A binder for the FlgD/Vpr Ig-like domain-containing protein of a Gemmatimonadota bacterium must grip a surface built largely from strands and loops. Covering nonpolar side chains there is favorable, but every polar group stripped of water needs a new partner.

Target sequence: MHANAPNPFNAETIISFDLPDAGEARLAVFNLAGQQVAQLIDRPLDAGHHTYRWNARTDDGRPLATGVYLYRLEALGMIRSGKRLLLR

Starting minibinder, 92 residues: EYKLKVYKHNGITTYLYGNVAKLVFDGKTIAQIYIEDGKLYVDDGNGREKVYDLKDVDVDEIVKELKENNPTDVDYDEFKKSFEQALKLIKQ

The predicted pose of the binder on its target:
């Protein structure tokens, strides 16, 4: 059988952030229970504006349920978190 | 436990889950909003988030900025009404 549905993930799940300097960056998504459900970025990034389009899947490829999720960005020795995303 | 609530107005769909609302037109997110610690957080559909003191919110200005940053074919007068409803719904 096939999973040929072209868009179970709405393309509107876009995460943007600015890095003032180049460096290692980690971007992860958590549910409201505090469990990590996806790691989106774990690599060096250049300075500048970054945009990441997330497909609303766990790291093992399972679609995430409708709900509110949190992003966490760790970069340049700093942590930014708490940005909420409603997946629909 | 939260449940997804859905409101429709002139082709604009507002999804409400807990204290987060998402406004969608023609399959495209125009805004996502939530309130935390007296502040309104507004994502413009492109992951760009702005923060406003809730006591100083000017919906006309917010809608103007959303239109400039992520222009769509939505009727922005009707979108403003949906935005105001969504804001009311996410207030405690």
């Amino acid at each position: 059988m096939h999973a040929n549905a072209p868009n179970p993930f709405n393309a509107e799940t876009i995460i943007s952030f600015d890095l003032p300097d180049a460096g290692e960056a980690r971007l992860a998504v958590f549910n409201l229970a505090g469990q990590q459900v996806a790691q989106l970025i774990d690599r060096p990034l250049d300075a500048g504006h970054h945009t990441y389009r997330w497909n609303a899947r766990t790291d093992d490829g399972r679609p995430l349920a409708t709900g509110v999720y949190l992003y966490r960005l760790e970069a340049l020795g700093m942590i930014r978190s708490g940005k909420r995303l409603l997946l629909r | 436990e939260y449940k997804l609530k859905v409101y429709k107005h002139n082709g604009i769909t507002t999804y409400l889950y807990g204290n987060v609302a998402k406004l969608v037109f023609d399959g495209k997110t125009i805004a996502q909003i939530y309130i935390e610690d007296g502040k309104l957080y507004v994502d413009d559909g492109n992951g760009r988030e702005k923060v406003y003191d809730l006591k100083d919110v000017d919906v006309d200005e917010i809608v103007k900025e959303l239109k400039e940053n992520n222009p769509t074919d939505v009727d922005y007068d009707e979108f403003k009404k949906s935005f105001e409803q969504a804001l009311k719904l996410i207030k405690q």

All structures, and all verdicts on whether a change helps, harms or preserves binding, are computed rather than measured. Each design changes binder residues in the baseline, the best design so far, and only an improvement is carried forward.

## Design 1

Is the Q32W, Y34T, E49Y variant an improvement or a regression over the start?

Prediction: A regression. Neither it nor the start docks convincingly, so contacts cannot explain the decline.

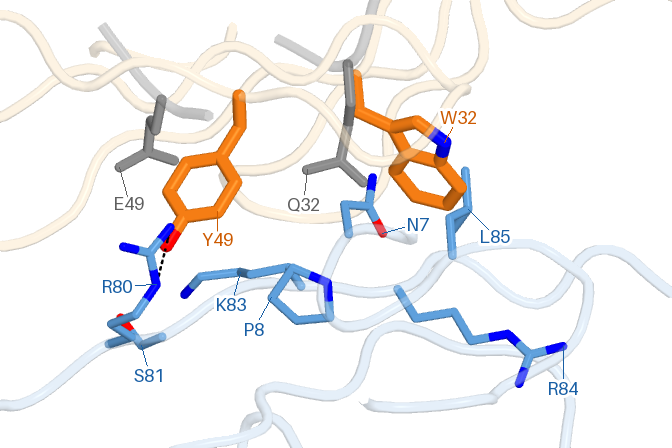
Q32W and E49Y near target Arg80, Arg84 and Leu85, with old side chains gray, new ones orange and target residues blue. Dashes in these pictures mark polar contacts in a single prediction; the text counts only contacts that most of the models share.

## Design 2

Does Y17M make the binder stick better?

Prediction: Yes, binding improves greatly, and this becomes the baseline. The binder now adopts a defined pose, with Met17 on its second strand against target Gly67, Val68 and Leu85. Flexible, nonpolar methionine probably fits this hydrophobic patch better than a rigid tyrosine ring.

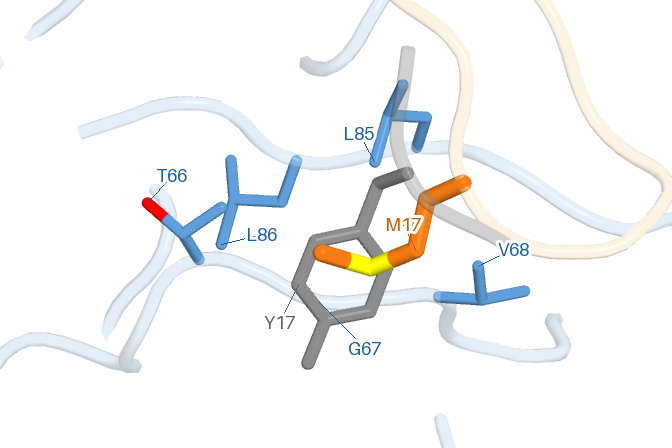
Y17M beside target Gly67, Val68 and Leu85.

## Design 3

If we introduce V20Y, D43Q and N46W, does binding go down?

Prediction: Yes, sharply. Binder Tyr20 touches the same target residues as valine did: Val68, Lys83 and Leu85. D43Q trades a salt bridge with target Arg84 for hydrogen bonds to that arginine and the Lys83 backbone, while N46W loses a loop backbone hydrogen bond to target Ser16. Crowding or weaker polar pairing could be responsible.

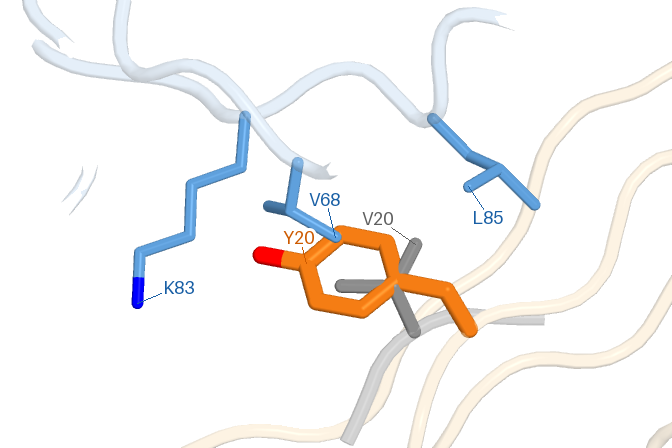
V20Y beside target Val68, Lys83 and Leu85.

## Design 4

Are V20S, E36Q and E49I together an improvement or a regression?

Prediction: A large regression, with no reliable pose. In the baseline, binder Val20 sits on the hydrophobic patch, Glu36 pairs with target Lys83, and binder Glu49 only grazes the surface. Removing nonpolar contact and a charge pair together may be too costly.

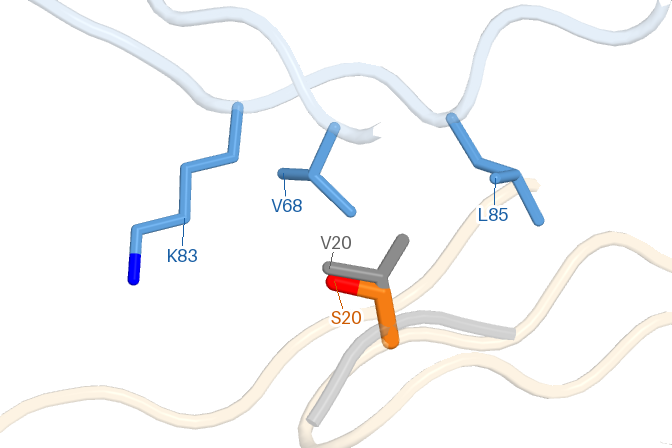
V20S laid onto the baseline pose, near target Val68, Lys83 and Leu85.

## Design 5

Do K22L, Q32W and E49S give a tighter grip?

Prediction: No, binding is much worse, and docking becomes uncertain. In the baseline, binder Lys22 and Gln32 both hydrogen-bond to the backbone of target Leu85, and the lysine also pairs with target Glu12. A leucine side chain can do neither, and tryptophan may be too bulky, though E49S could also contribute.

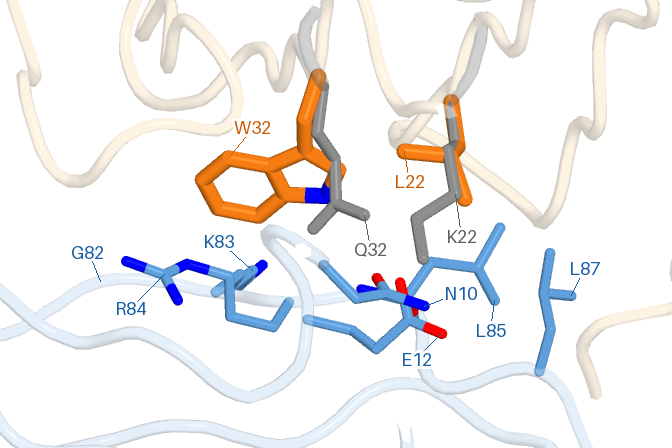
K22L and Q32W laid onto the baseline pose, near target Glu12, Arg84 and Leu85.

## Design 6

With K22D, E36A and G47D, does binding drop?

Prediction: Yes, steeply, and no dependable pose remains. K22D reverses the charge facing target Glu12, and E36A removes a partner of target Lys83. G47D alters a loop whose backbone bonds to target Ser16 and Arg84, in a shape that may require glycine. Any of these could matter.

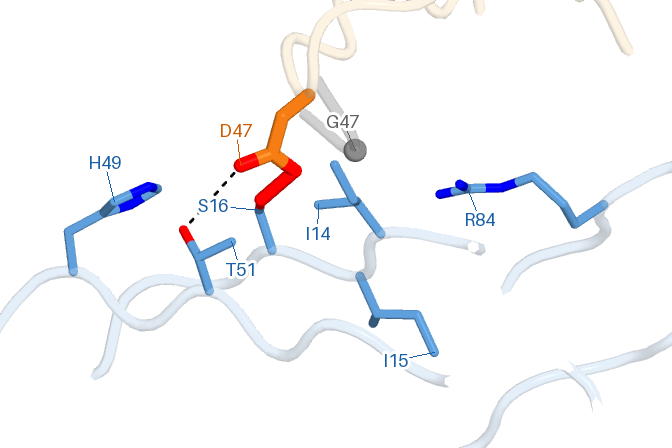
G47D near target Ser16, His49 and Arg84.

## Design 7

Is E36V with R48Q a step forward or back?

Prediction: A step back. The salt bridge to target Lys83 and the hydrogen bond to target His49 both disappear. Binder Gln32 and Tyr34 gain hydrogen bonds to the target's Lys83 backbone, apparently without making up the loss.

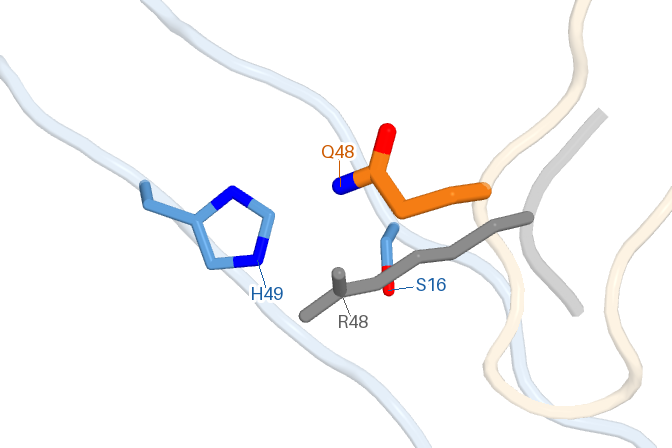
R48Q near target Ser16 and His49.

## Design 8

Do M17A and K22M help the binder hold on?

Prediction: No, binding weakens. Binder Ala17 still reaches target Leu85 but not Gly67 or Val68. Binder Met22 rests against target Leu85 and Leu87 without lysine's salt bridge or hydrogen bond. The pose shifts, and a new hydrogen bond from binder Asn19 to target Lys83 seems too little compensation.

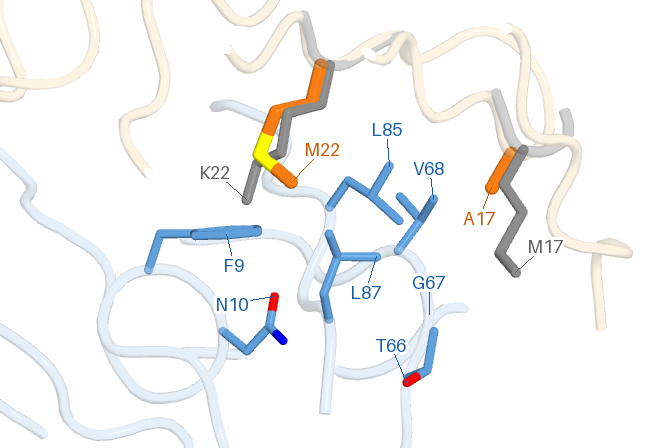
M17A and K22M near target Gly67, Val68, Leu85 and Leu87.

## Design 9

If we introduce Y2K and R48D, does binding go down?

Prediction: No, it goes up, and both loop changes join Y17M in the baseline. Y2K gives up contact with target Leu32, and R48D loses the hydrogen bond to target His49. Elsewhere, binder Asn19 gains a hydrogen bond to target Lys83, and binder Gln32 and Tyr34 bond to that lysine's backbone. The benefit may be indirect, but these bonds also appeared in poorer designs, so they do not fully explain it.

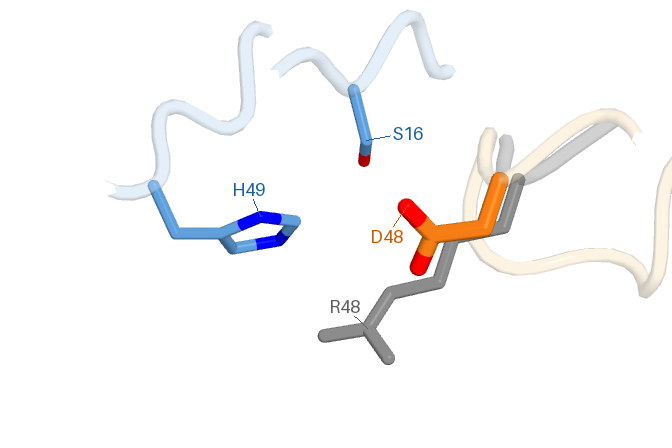
R48D near target Ser16 and His49.

## Design 10

Is the N19D, V51I, Q85N variant an improvement or a regression?

Prediction: Neither; it performs on par. N19D turns a loop hydrogen bond with target Lys83 into a salt bridge, perhaps gaining little because charges are costly to take out of water. Binder positions 51 and 85 make no lasting target contact before or after.

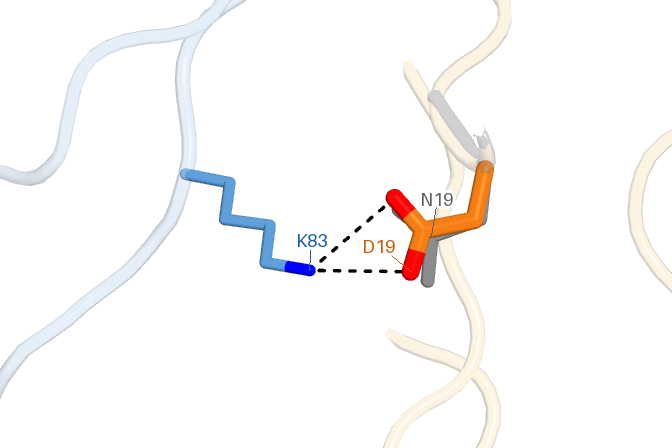
N19D beside target Lys83.

## Design 11

Does V51I alone make the binder stick better?

Prediction: No, binding stays roughly where it was. Neither valine nor the slightly larger isoleucine steadily engages the target from this spot on the binder's sixth strand.

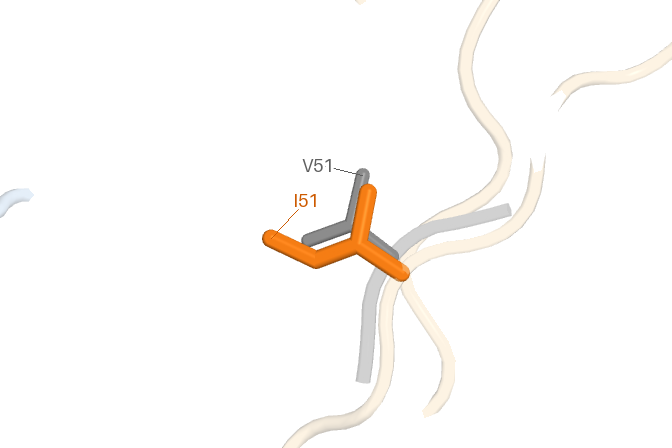
V51I, with no target residue near enough to draw.

## Design 12

Do K28M, T29A and Q32K lower binding?

Prediction: Yes, severely, and the binder no longer settles into a clear pose. On the baseline's fourth strand, Lys28 and Thr29 only brush target Asn10, whereas binder Gln32 hydrogen-bonds to the target backbone at Lys83 and Leu85. Replacing its amide with a positive charge beside target Arg84 is a plausible cause, though not an isolated one.

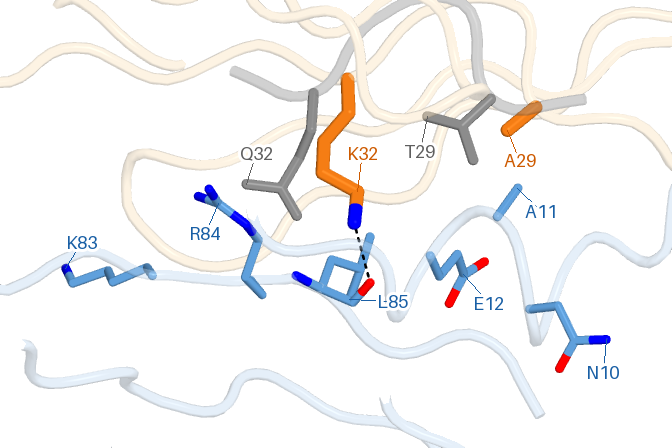
Q32K and T29A near target Asn10, Lys83, Arg84 and Leu85.

## Design 13

Is K91L a gain or a loss?

Prediction: Neither; binding is comparable. This position on the binder's second helix makes no stable target contact as lysine or leucine, so the added hydrophobicity probably goes unused.

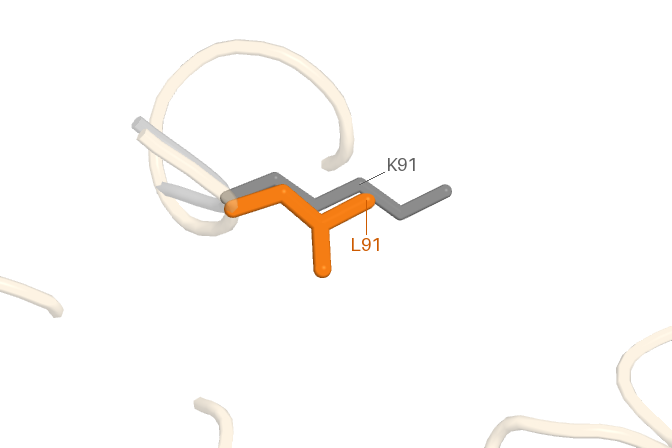
K91L, with no target residue near enough to draw.

## Design 14

Do N19D and D26K strengthen binding?

Prediction: No, it is about the same. Binder Asp19 again swaps a hydrogen bond for a salt bridge with target Lys83, and binder Glu49 gains one with target Arg80. Binder loop position 26 stays out of the interface. Extra charge pairs need not bring a net gain.

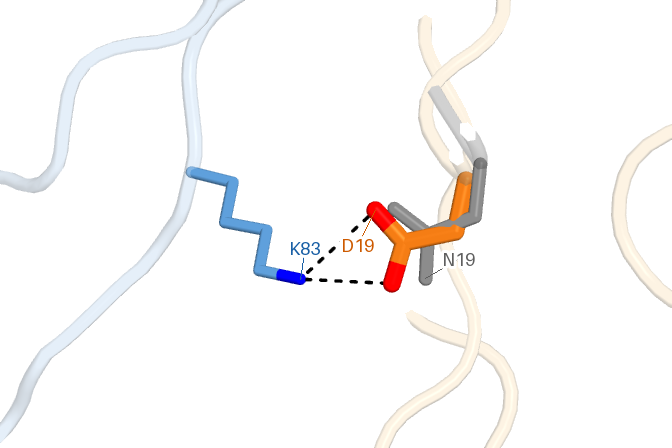
N19D beside target Lys83.

## Design 15

If we make L4Y, Y15W and G47T, does binding fall?

Prediction: Yes, by a lot. L4Y moves its contact from target Leu87 to Thr66, while Y15W stays against Leu87. G47T loses the backbone hydrogen bond to target Ser16, again suggesting that this loop suits glycine. Binder Lys22 and Gln32 each lose a bond to the target backbone, and binder Asp48 pairs with target Arg80 but nears the target's like-charged Asp18. The damage cannot be assigned to one change.

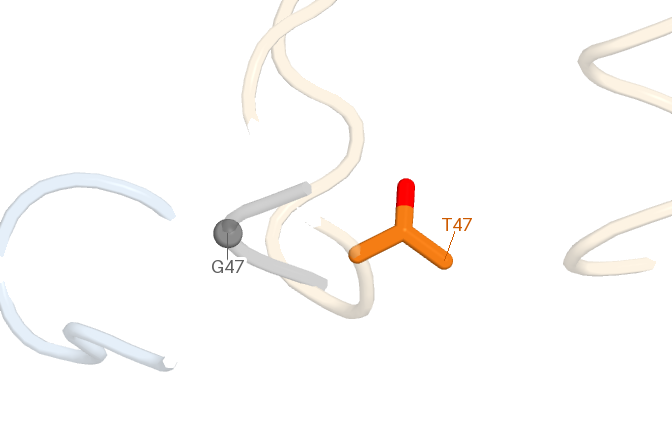
G47T, with the old binder laid onto the new pose and no target residue near enough to draw.

## Design 16

Is the N19D, Y41I, V51I variant an improvement or a regression?

Prediction: An improvement, and all three changes are kept. N19D converts the hydrogen bond with target Lys83 into a salt bridge, and binder Glu49 now leans on and hydrogen-bonds to target Tyr71. Binder positions 41 and 51 have no persistent target contact before or after. Since designs with N19D and V51I were neutral, Y41I may help indirectly by adjusting the binder's sheet, but it is never tested alone.

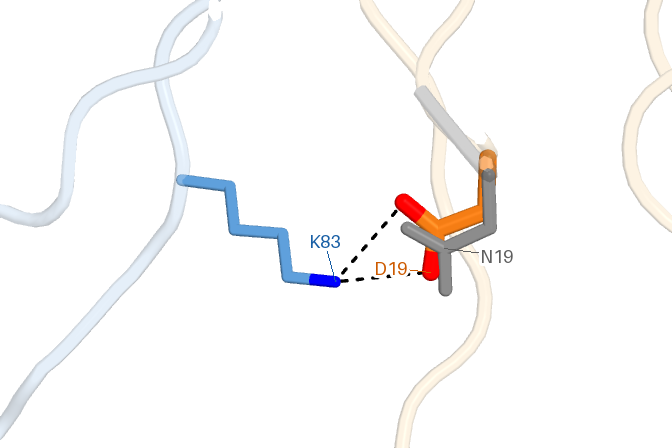
N19D beside target Lys83.

## What this target wants

Design 16 is the best overall, carrying Y2K, Y17M, N19D, Y41I, R48D and V51I. It is predicted to bind far better than the start, with a confidently modelled interface.

Final sequence: EKKLKVYKHNGITTYLMGDVAKLVFDGKTIAQIYIEDGKLIVDDGNGDEKIYDLKDVDVDEIVKELKENNPTDVDYDEFKKSFEQALKLIKQ

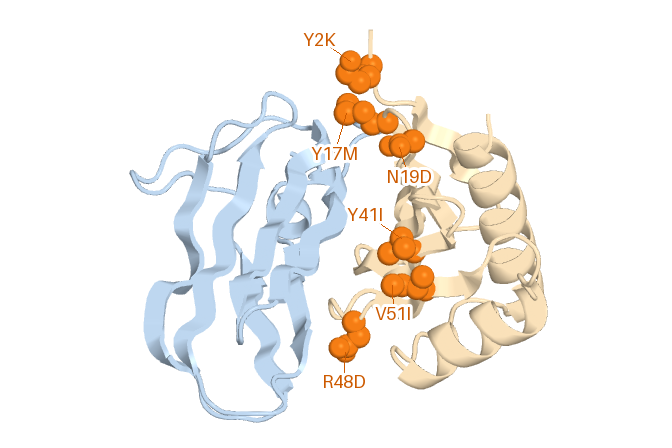
The final complex, with the target pale blue, the binder pale orange and side chains that differ from the start as orange spheres.

The predictions favor nonpolar cover for target Gly67, Val68, Leu85 and Leu87. The clearest case is a flexible methionine at binder position 17, accompanied by a compact Val20 and by Leu4 and Tyr15.

They also favor polar partners along the target's Lys83 to Leu85 strand. Binder Lys22, Gln32 and Tyr34 hydrogen-bond to its backbone, while the binder's acidic Asp19, Asp43 and Glu49 meet its positive side chains. The backbone of binder Asn46 and Gly47 holds target Ser16.

On the evidence of combined changes, the predictions argue against shrinking binder Met17, making Val20 polar or bulky, replacing Lys22 or Gln32, removing the charge of Glu36 or Asp43, or giving Gly47 a side chain. Simply adding salt bridges brings little predicted benefit.